# Reshaping a minibinder against a winged helix-turn-helix protein

The binder covered a patch of helices, with adjoining loops and strands, on a winged helix-turn-helix domain-containing protein from Phascolarctobacterium. All structures and binding effects described here were computed, and none was measured.

Target sequence: MSYVAPQKFHVKVRVYNEEIAFGKGIAQILALVQRRGSLAAAYKEMGMSSSKAWKILHRAEADLGYPLLKGVSGGAHGGGTVLTPEGEELLAKFTAFDHAVQSFAQATFQKVFGQGQEKQPKNPQ

Starting binder, 92 residues: DDFDEEIEEEFEYWGENDMIEMFADMVLENLDLIFEDEEKRKELKELIEEGSKESFKEIVKILREEFGGLSIEEIMEKLAELYDEFYDDEDF

Predicted complex (target, then binder):
Amino acid sequence: MSYVAPQKFHVKVRVYNEEIAFGKGIAQILALVQRRGSLAAAYKEMGMSSSKAWKILHRAEADLGYPLLKGVSGGAHGGGTVLTPEGEELLAKFTAFDHAVQSFAQATFQKVFGQGQEKQPKNPQ
Amino acid sequence: DDFDEEIEEEFEYWGENDMIEMFADMVLENLDLIFEDEEKRKELKELIEEGSKESFKEIVKILREEFGGLSIEEIMEKLAELYDEFYDDEDF
Repeated sequence: MSYVAPQKFHVKVRVYNEEIAFGKGIAQILALVQRRGSLAAAYKEMGMSSSKAWKILHRAEADLGYPLLKGVSGGAHGGGTVLTPEGEELLAKFTAFDHAVQSFAQATFQKVFGQGQEKQPKNPQ
Repeated sequence: DDFDEEIEEEFEYWGENDMIEMFADMVLENLDLIFEDEEKRKELKELIEEGSKESFKEIVKILREEFGGLSIEEIMEKLAELYDEFYDDEDF
């Protein structure tokens, strides 16, 4: 049996200053916090452990040099969490960047690996 | 007192209910790594199940005794490091 093209690919996008990445996991947490007003609700909806959520947020904030989240009094859960203005901007820009990279990767994967396994229409040859 | 002030400062940063819930979740996730003694683990689980501000303070006191007087933030860092050593770290 000869070459058969792989059918799937995976690309992870991260942004950072020095050592730590702001990736899709943190972006999803921030987006869910925007919708839910609660950090605990966000990581639970994702099925992410609280320890991991705290670690990746804390490391990202330390690398970036500013907070992404802040606490607020009173809410659906008796006090919750919202994004800082910095967190909102980073989320928006990361989302746009990740979307562009994923779209380019998808198009390039199809071009390079081709679902039909040939670049020409199939013929009986 | 200093302990009560530290607690209230954490609530300003994280929001009281999120802080209590997140901290309790972090302790639960690492409980077997912190305490080998089943009775101590049961004690912590009961406090976590209570979910009150008073039970949160008691959990912090127990962990401070175990970890040698760390701040709440330092305790959370310790718990996150324990988790990282023993569980898959996929995204950030």

The binder's second helix lay along target L39, Y43, K44 and the serines S49 to S51, while its fifth helix met target W54 and K55. Each variant was compared with its parent, the best design up to that point.

## 1. A80->G

Binder A80, in the fifth helix, rested against target W54 and K55. Given A80->G, the model expected essentially unaltered binding, and the parent was kept. Glycine only grazed target S51 and K55, but binder W14 gained contact with target W54. The alanine's methyl group appeared dispensable.

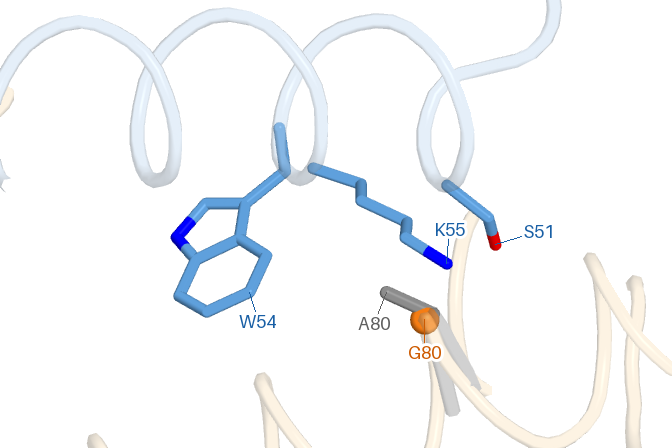
A80->G near target S51, W54 and K55, with the old side chain gray, the new one orange and target residues blue, as in all close-ups. In every panel, a dashed line is a polar contact in that particular model; the discussion ignores those that don't recur across predictions.

## 2. E12->D and A80->R

Binder E12, in the first helix, brushed target G71, and A80 sat against target W54 and K55. Swapping in aspartate and arginine was predicted to leave a far weaker binder, so both were dropped. No reliable pose emerged. A long cation may have fitted poorly beside target K55, though its effect was not isolated.

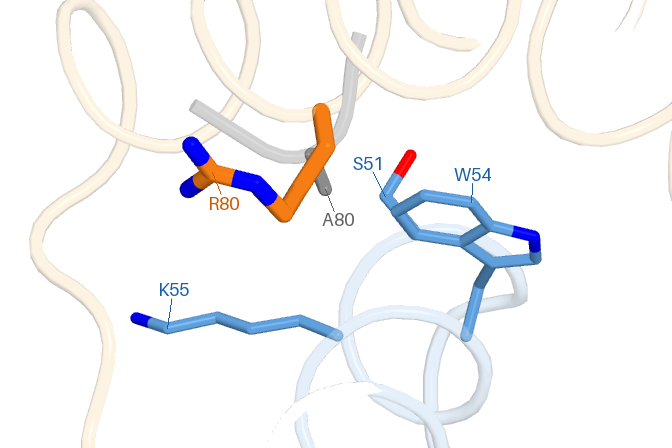
A80->R near target S51, W54 and K55.

## 3. E29->M and F92->K

Binder E29 hydrogen-bonded to the backbone and side chains of target S50 and S51. The terminal F92 lay on target I20, A21 and I56. For the complex, this pair was computed to be strongly affinity-reducing and was discarded. The binder could not be placed with confidence. Methionine cannot reproduce a carboxylate's hydrogen bonds, a plausible cause, although the lysine may have contributed.

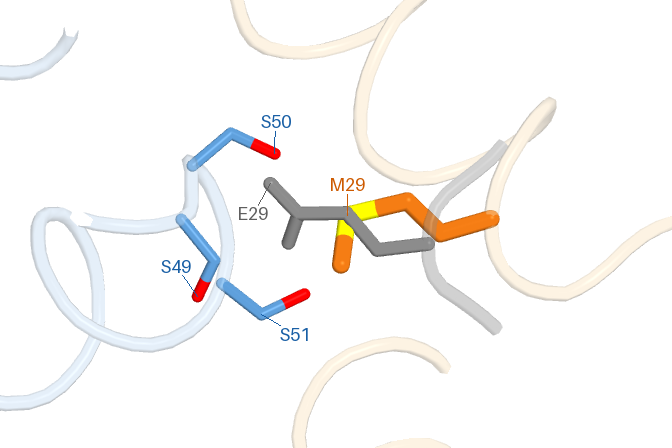
E29->M near target S49, S50 and S51.

## 4. E12->D and W14->Y

Binder E12 skimmed target G71, and W14, in the following loop, leaned on target L39. Given these substitutions, the model expected improved binding, and the variant became the parent. D12 still made only glancing contact, whereas Y14 reached target L39, W54 and L69, and binder G15 gained a backbone hydrogen bond to target T81. The smaller ring may have suited this hydrophobic patch, though neither substitution was tested alone.

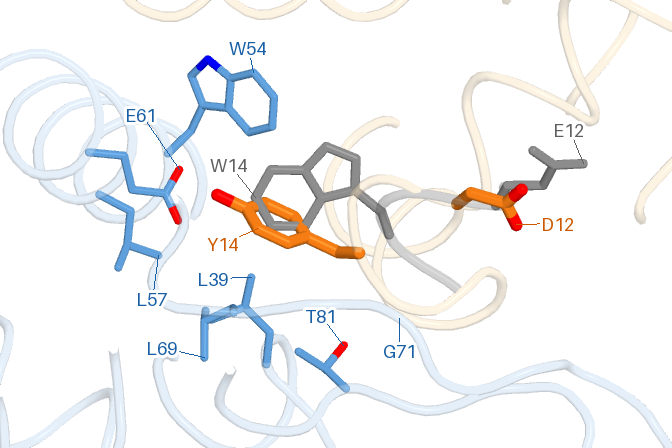
W14->Y and E12->D near target L39, W54, L69 and G71.

## 5. M22->L and F92->Y

Binder M22, in the second helix, touched target L39, Y43, A53 and W54. F92 had no persistent contact in this parent. Swapping in leucine and tyrosine was predicted to give a stronger binder, and both were carried forward. L22 nestled against target Y43, S50 and W54. Y92 met target R14 and R59 and formed backbone hydrogen bonds along target G23 to I26. A compact leucine, an anchored tail or both could explain the gain.

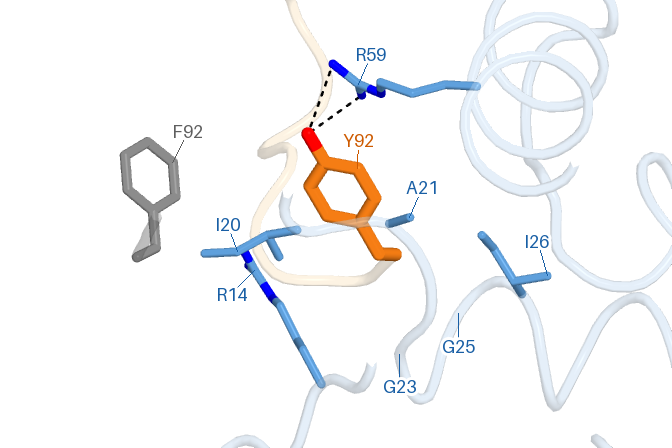
F92->Y near target R14, G23, G25, I26 and R59, with the old binder laid onto the new pose.

## 6. D25->V

Binder D25, in the second helix, hydrogen-bonded to target Y43 and formed a salt bridge with target K44. D25->V was computed to reduce affinity sharply, and the parent stood. Valine touched only target S50, while binder Y14 and L22 lost contact with target W54. The carboxylate probably both satisfied its polar partners and held the neighboring hydrophobic residues in place.

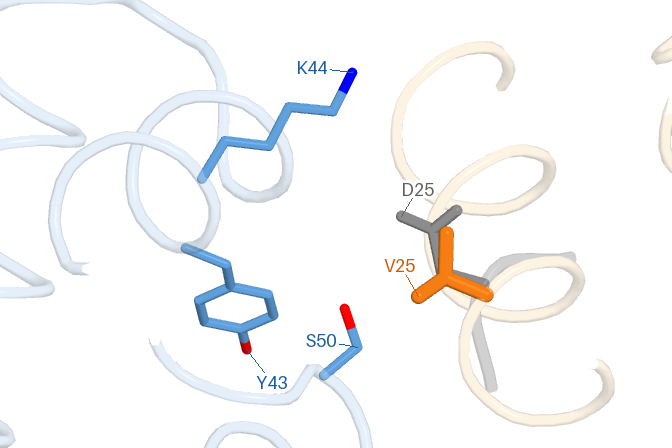
D25->V near target Y43, K44 and S50.

## 7. D25->V and E90->R

Binder D25 engaged target Y43 and K44, while E90, in the tail, paired with target K12 and made a backbone hydrogen bond to target R14. Given both substitutions, the model expected greatly diminished binding, and neither was kept. V25 again met only target S50, and R90 grazed target K52. Valine alone had produced a large predicted loss, so the cost of the charge reversal was unclear.

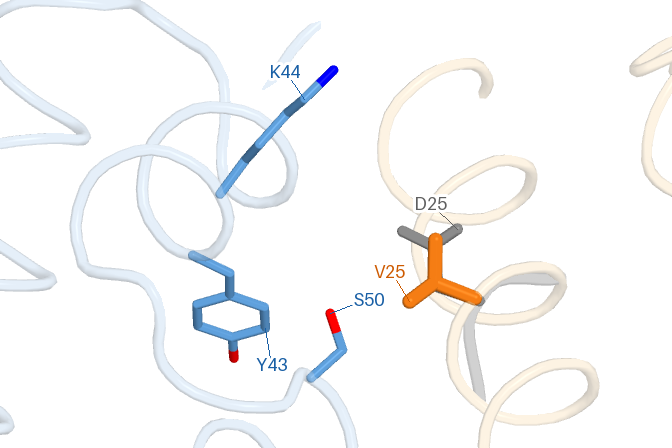
D25->V near target Y43, K44 and S50.

## 8. Y13->D and A80->I

Binder Y13, in the first helix, shared a backbone hydrogen bond with target G71, and A80 touched target W54. Swapping in aspartate and isoleucine was predicted to leave a much weaker binder, so the parent remained. D13 kept the backbone bond and I80 contacted target W54 and K55, but binder E73 and E77 lost their packing on target H58 and W54, respectively. Extra bulk at position 80 may have displaced the fifth helix, though the aspartate could share the blame.

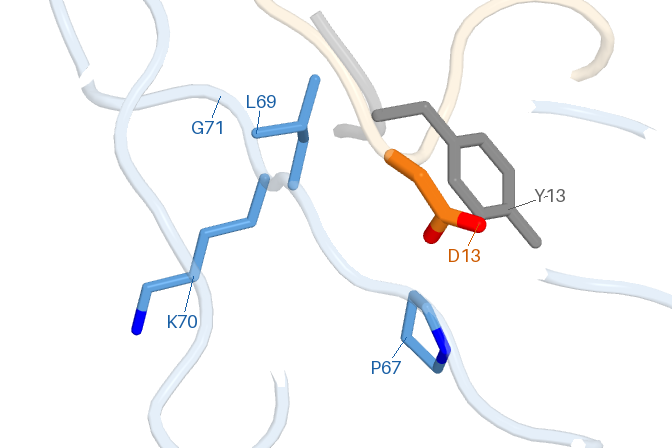
Y13->D near target P67, L69, K70 and G71.

## 9. M26->D and D91->G

Binder M26 lay against target S50, S51 and W54, while D91 made a salt bridge with target K12 and a backbone bond with target G25. This pair was computed to be strongly affinity-reducing and was set aside. No dependable pose was found. Burying a charge against tryptophan was probably costly, and glycine may also have loosened the tail.

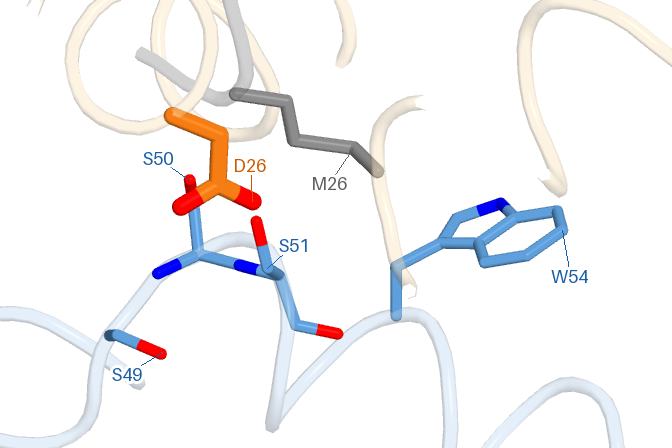
M26->D near target S49, S50, S51 and W54, with the variant laid onto the earlier design's pose.

## 10. G15->F and E77->N

Binder G15 formed a backbone hydrogen bond with target G80. E77, in the fifth helix, rested on target W54 and hydrogen-bonded to target H58. Given these substitutions, the model expected far poorer binding, and both were dropped. N77 bonded to target W54 instead, F15 found no lasting partner, and binder D12 and Y13 lost their bonds to target G71. The loop may have needed glycine's small size or flexibility, although the asparagine's share was unknown.

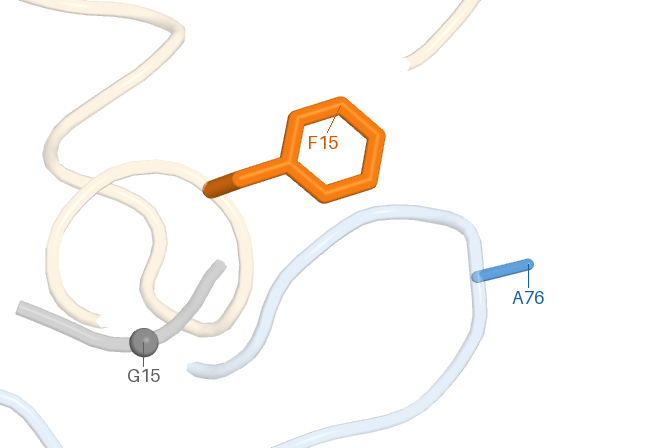
G15->F near target A76, with the old binder laid onto the new pose.

## 11. E21->L and D89->Y

Binder E21 touched target A40 and formed a salt bridge with target K44, while D89 paired with target K52. Swapping in leucine and tyrosine was predicted to leave a weaker binder, and the parent was retained. L21 kept the contact with target A40, and Y89 only skimmed target G23, G25 and R59. Giving up charge pairs with lysines for so little packing was the likely cost.

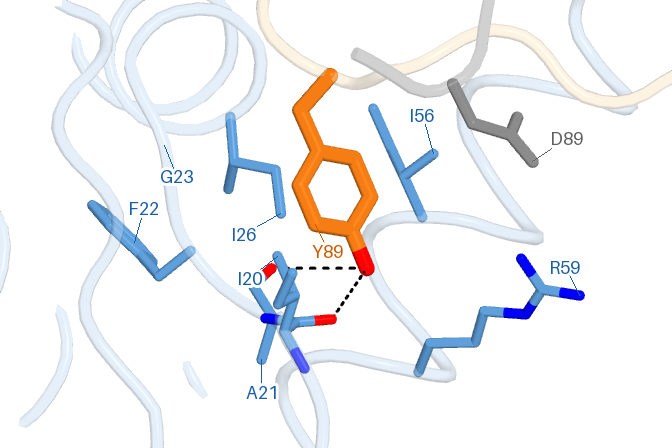
D89->Y near target G23, I26 and R59, with the old binder laid onto the new pose.

## 12. L22->F

Binder L22 sat among target Y43, S50 and W54. L22->F was computed to lower affinity greatly, so leucine stayed. Phenylalanine kept those neighbors and added target L39, but binder G15 lost its bond to target G80, and E73 and E77 let go of target H58. The rigid ring probably wedged apart surfaces that had accommodated leucine or methionine.

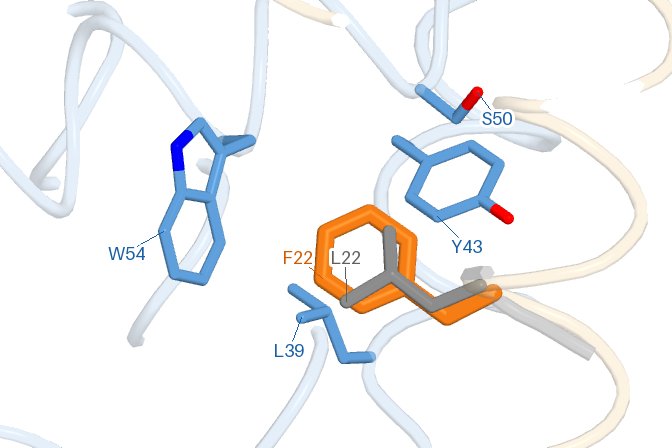
L22->F near target L39, Y43, S50 and W54.

## 13. D25->M and Y87->Q

Binder D25 bonded to target Y43 and K44, whereas Y87, in the tail, had no regular partner. Given this pair, the model expected much diminished binding, and it was discarded. M25 merely brushed target Y43 and S50, and Q87 also lacked steady contact. As with valine, the missing carboxylate was the likeliest explanation.

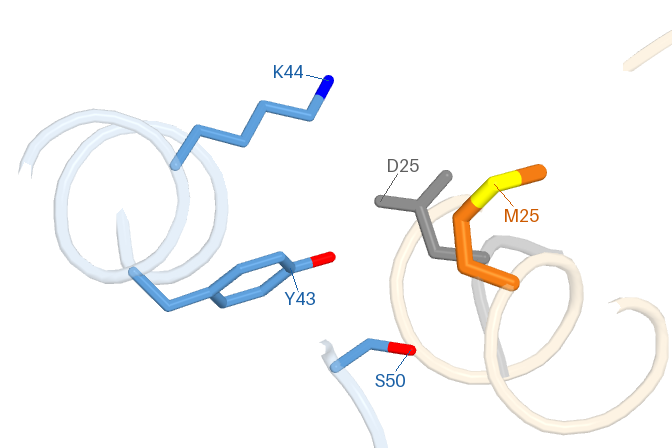
D25->M near target Y43, K44 and S50.

## 14. G15->M and Y92->W

Binder G15 bonded to the backbone of target G80, and Y92 lay against target R14 and R59. Swapping in methionine and tryptophan was predicted to give a weaker binder, so the parent stood. The pose shifted, with W92 moving to target M46, M48 and K52. M15 made no stable contact, and the bonds from binder D12 and Y13 to target G71 vanished. This echoed G15->F and again suggested a preference for glycine, without isolating it.

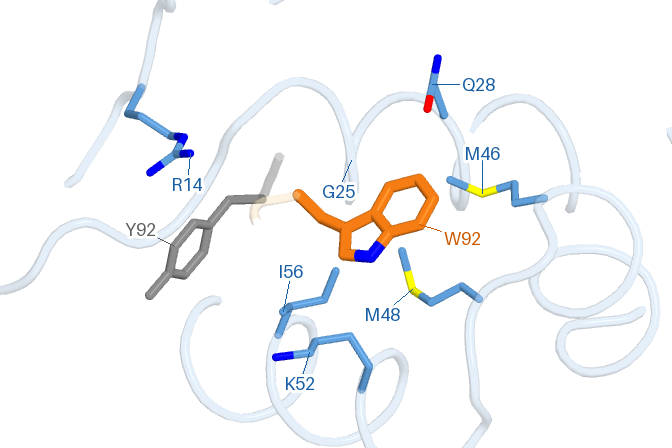
Y92->W near target R14, G25, M46, M48 and K52.

## 15. Y83->L

Binder Y83, in the fifth helix, hydrogen-bonded to target S49 and lay against target S49 and S51. Y83->L was computed to be roughly affinity-neutral, and tyrosine was kept. Leucine only just reached target S51, suggesting that the ring and its hydroxyl contributed little.

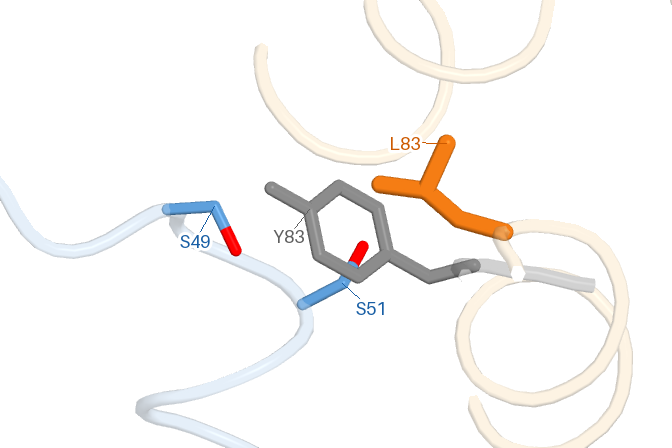
Y83->L near target S49 and S51.

## 16. Y13->K

Binder Y13 held target G71 through a backbone hydrogen bond. Given Y13->K, the model expected improved binding, and the substitution was adopted. K13 only brushed target L69, K70 and G71, while binder Y14 regained contact with target L69, which it had lost in variant 5. The neighbor may have settled better, but lysine's own contacts did not explain the gain.

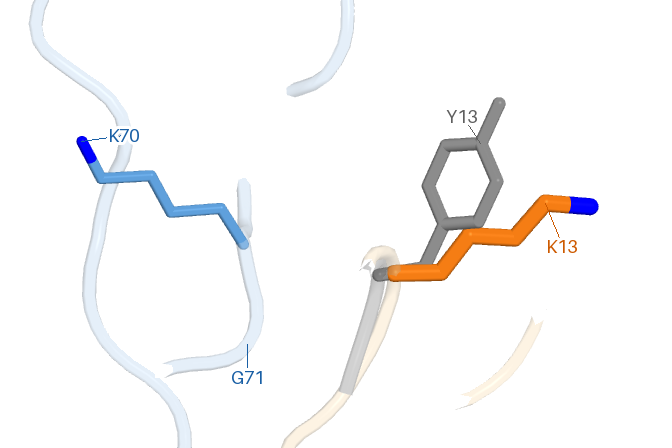
Y13->K near target K70 and G71.

## The resulting design

Variant 16 was the best overall, carrying E12->D, Y13->K, W14->Y, M22->L and F92->Y. It had a confidently modelled interface and was predicted to bind far better than the starting design.

Final binder: DDFDEEIEEEFDKYGENDMIELFADMVLENLDLIFEDEEKRKELKELIEEGSKESFKEIVKILREEFGGLSIEEIMEKLAELYDEFYDDEDY

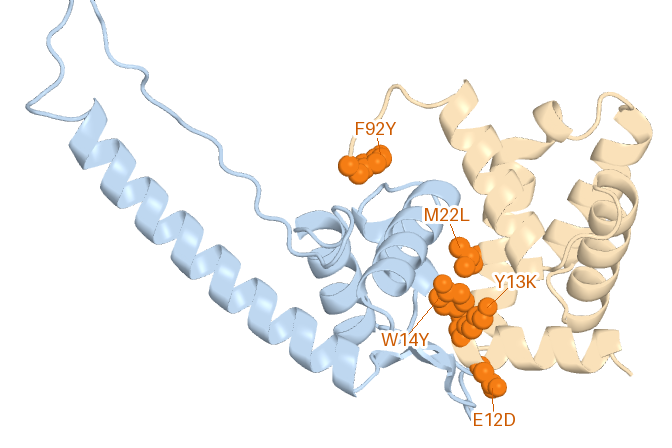
The whole final complex, with the target pale blue, the binder pale orange and side chains that differ from the start as orange spheres.

## What the target wants from a binder

The predictions favored moderately sized hydrophobic groups around target L39, Y43 and W54, supplied by binder Y14, L22 and M26. Acids surrounded this core: binder D25 at target Y43 and K44, E21 at K44, and E29 at S50 and S51. D25 had the clearest support, since it was replaced on its own. Binder D18, bonded to target S38 and T81, and D84, paired with target K55, were never varied.

The favored design also kept glycine at binder position 15, lysine at 13, a small residue at 80 and glutamate at 77 facing target H58. Position 83 tolerated leucine, and the tail, including Y92, was not part of the final steady interface.

The predictions argued against an aromatic ring at binder position 22 and a hydrophobic residue at 25. Less certainly, because these substitutions came in pairs, they disfavored bulk at 15 or 80, a charge at 26 and loss of the acids at 21 and 29.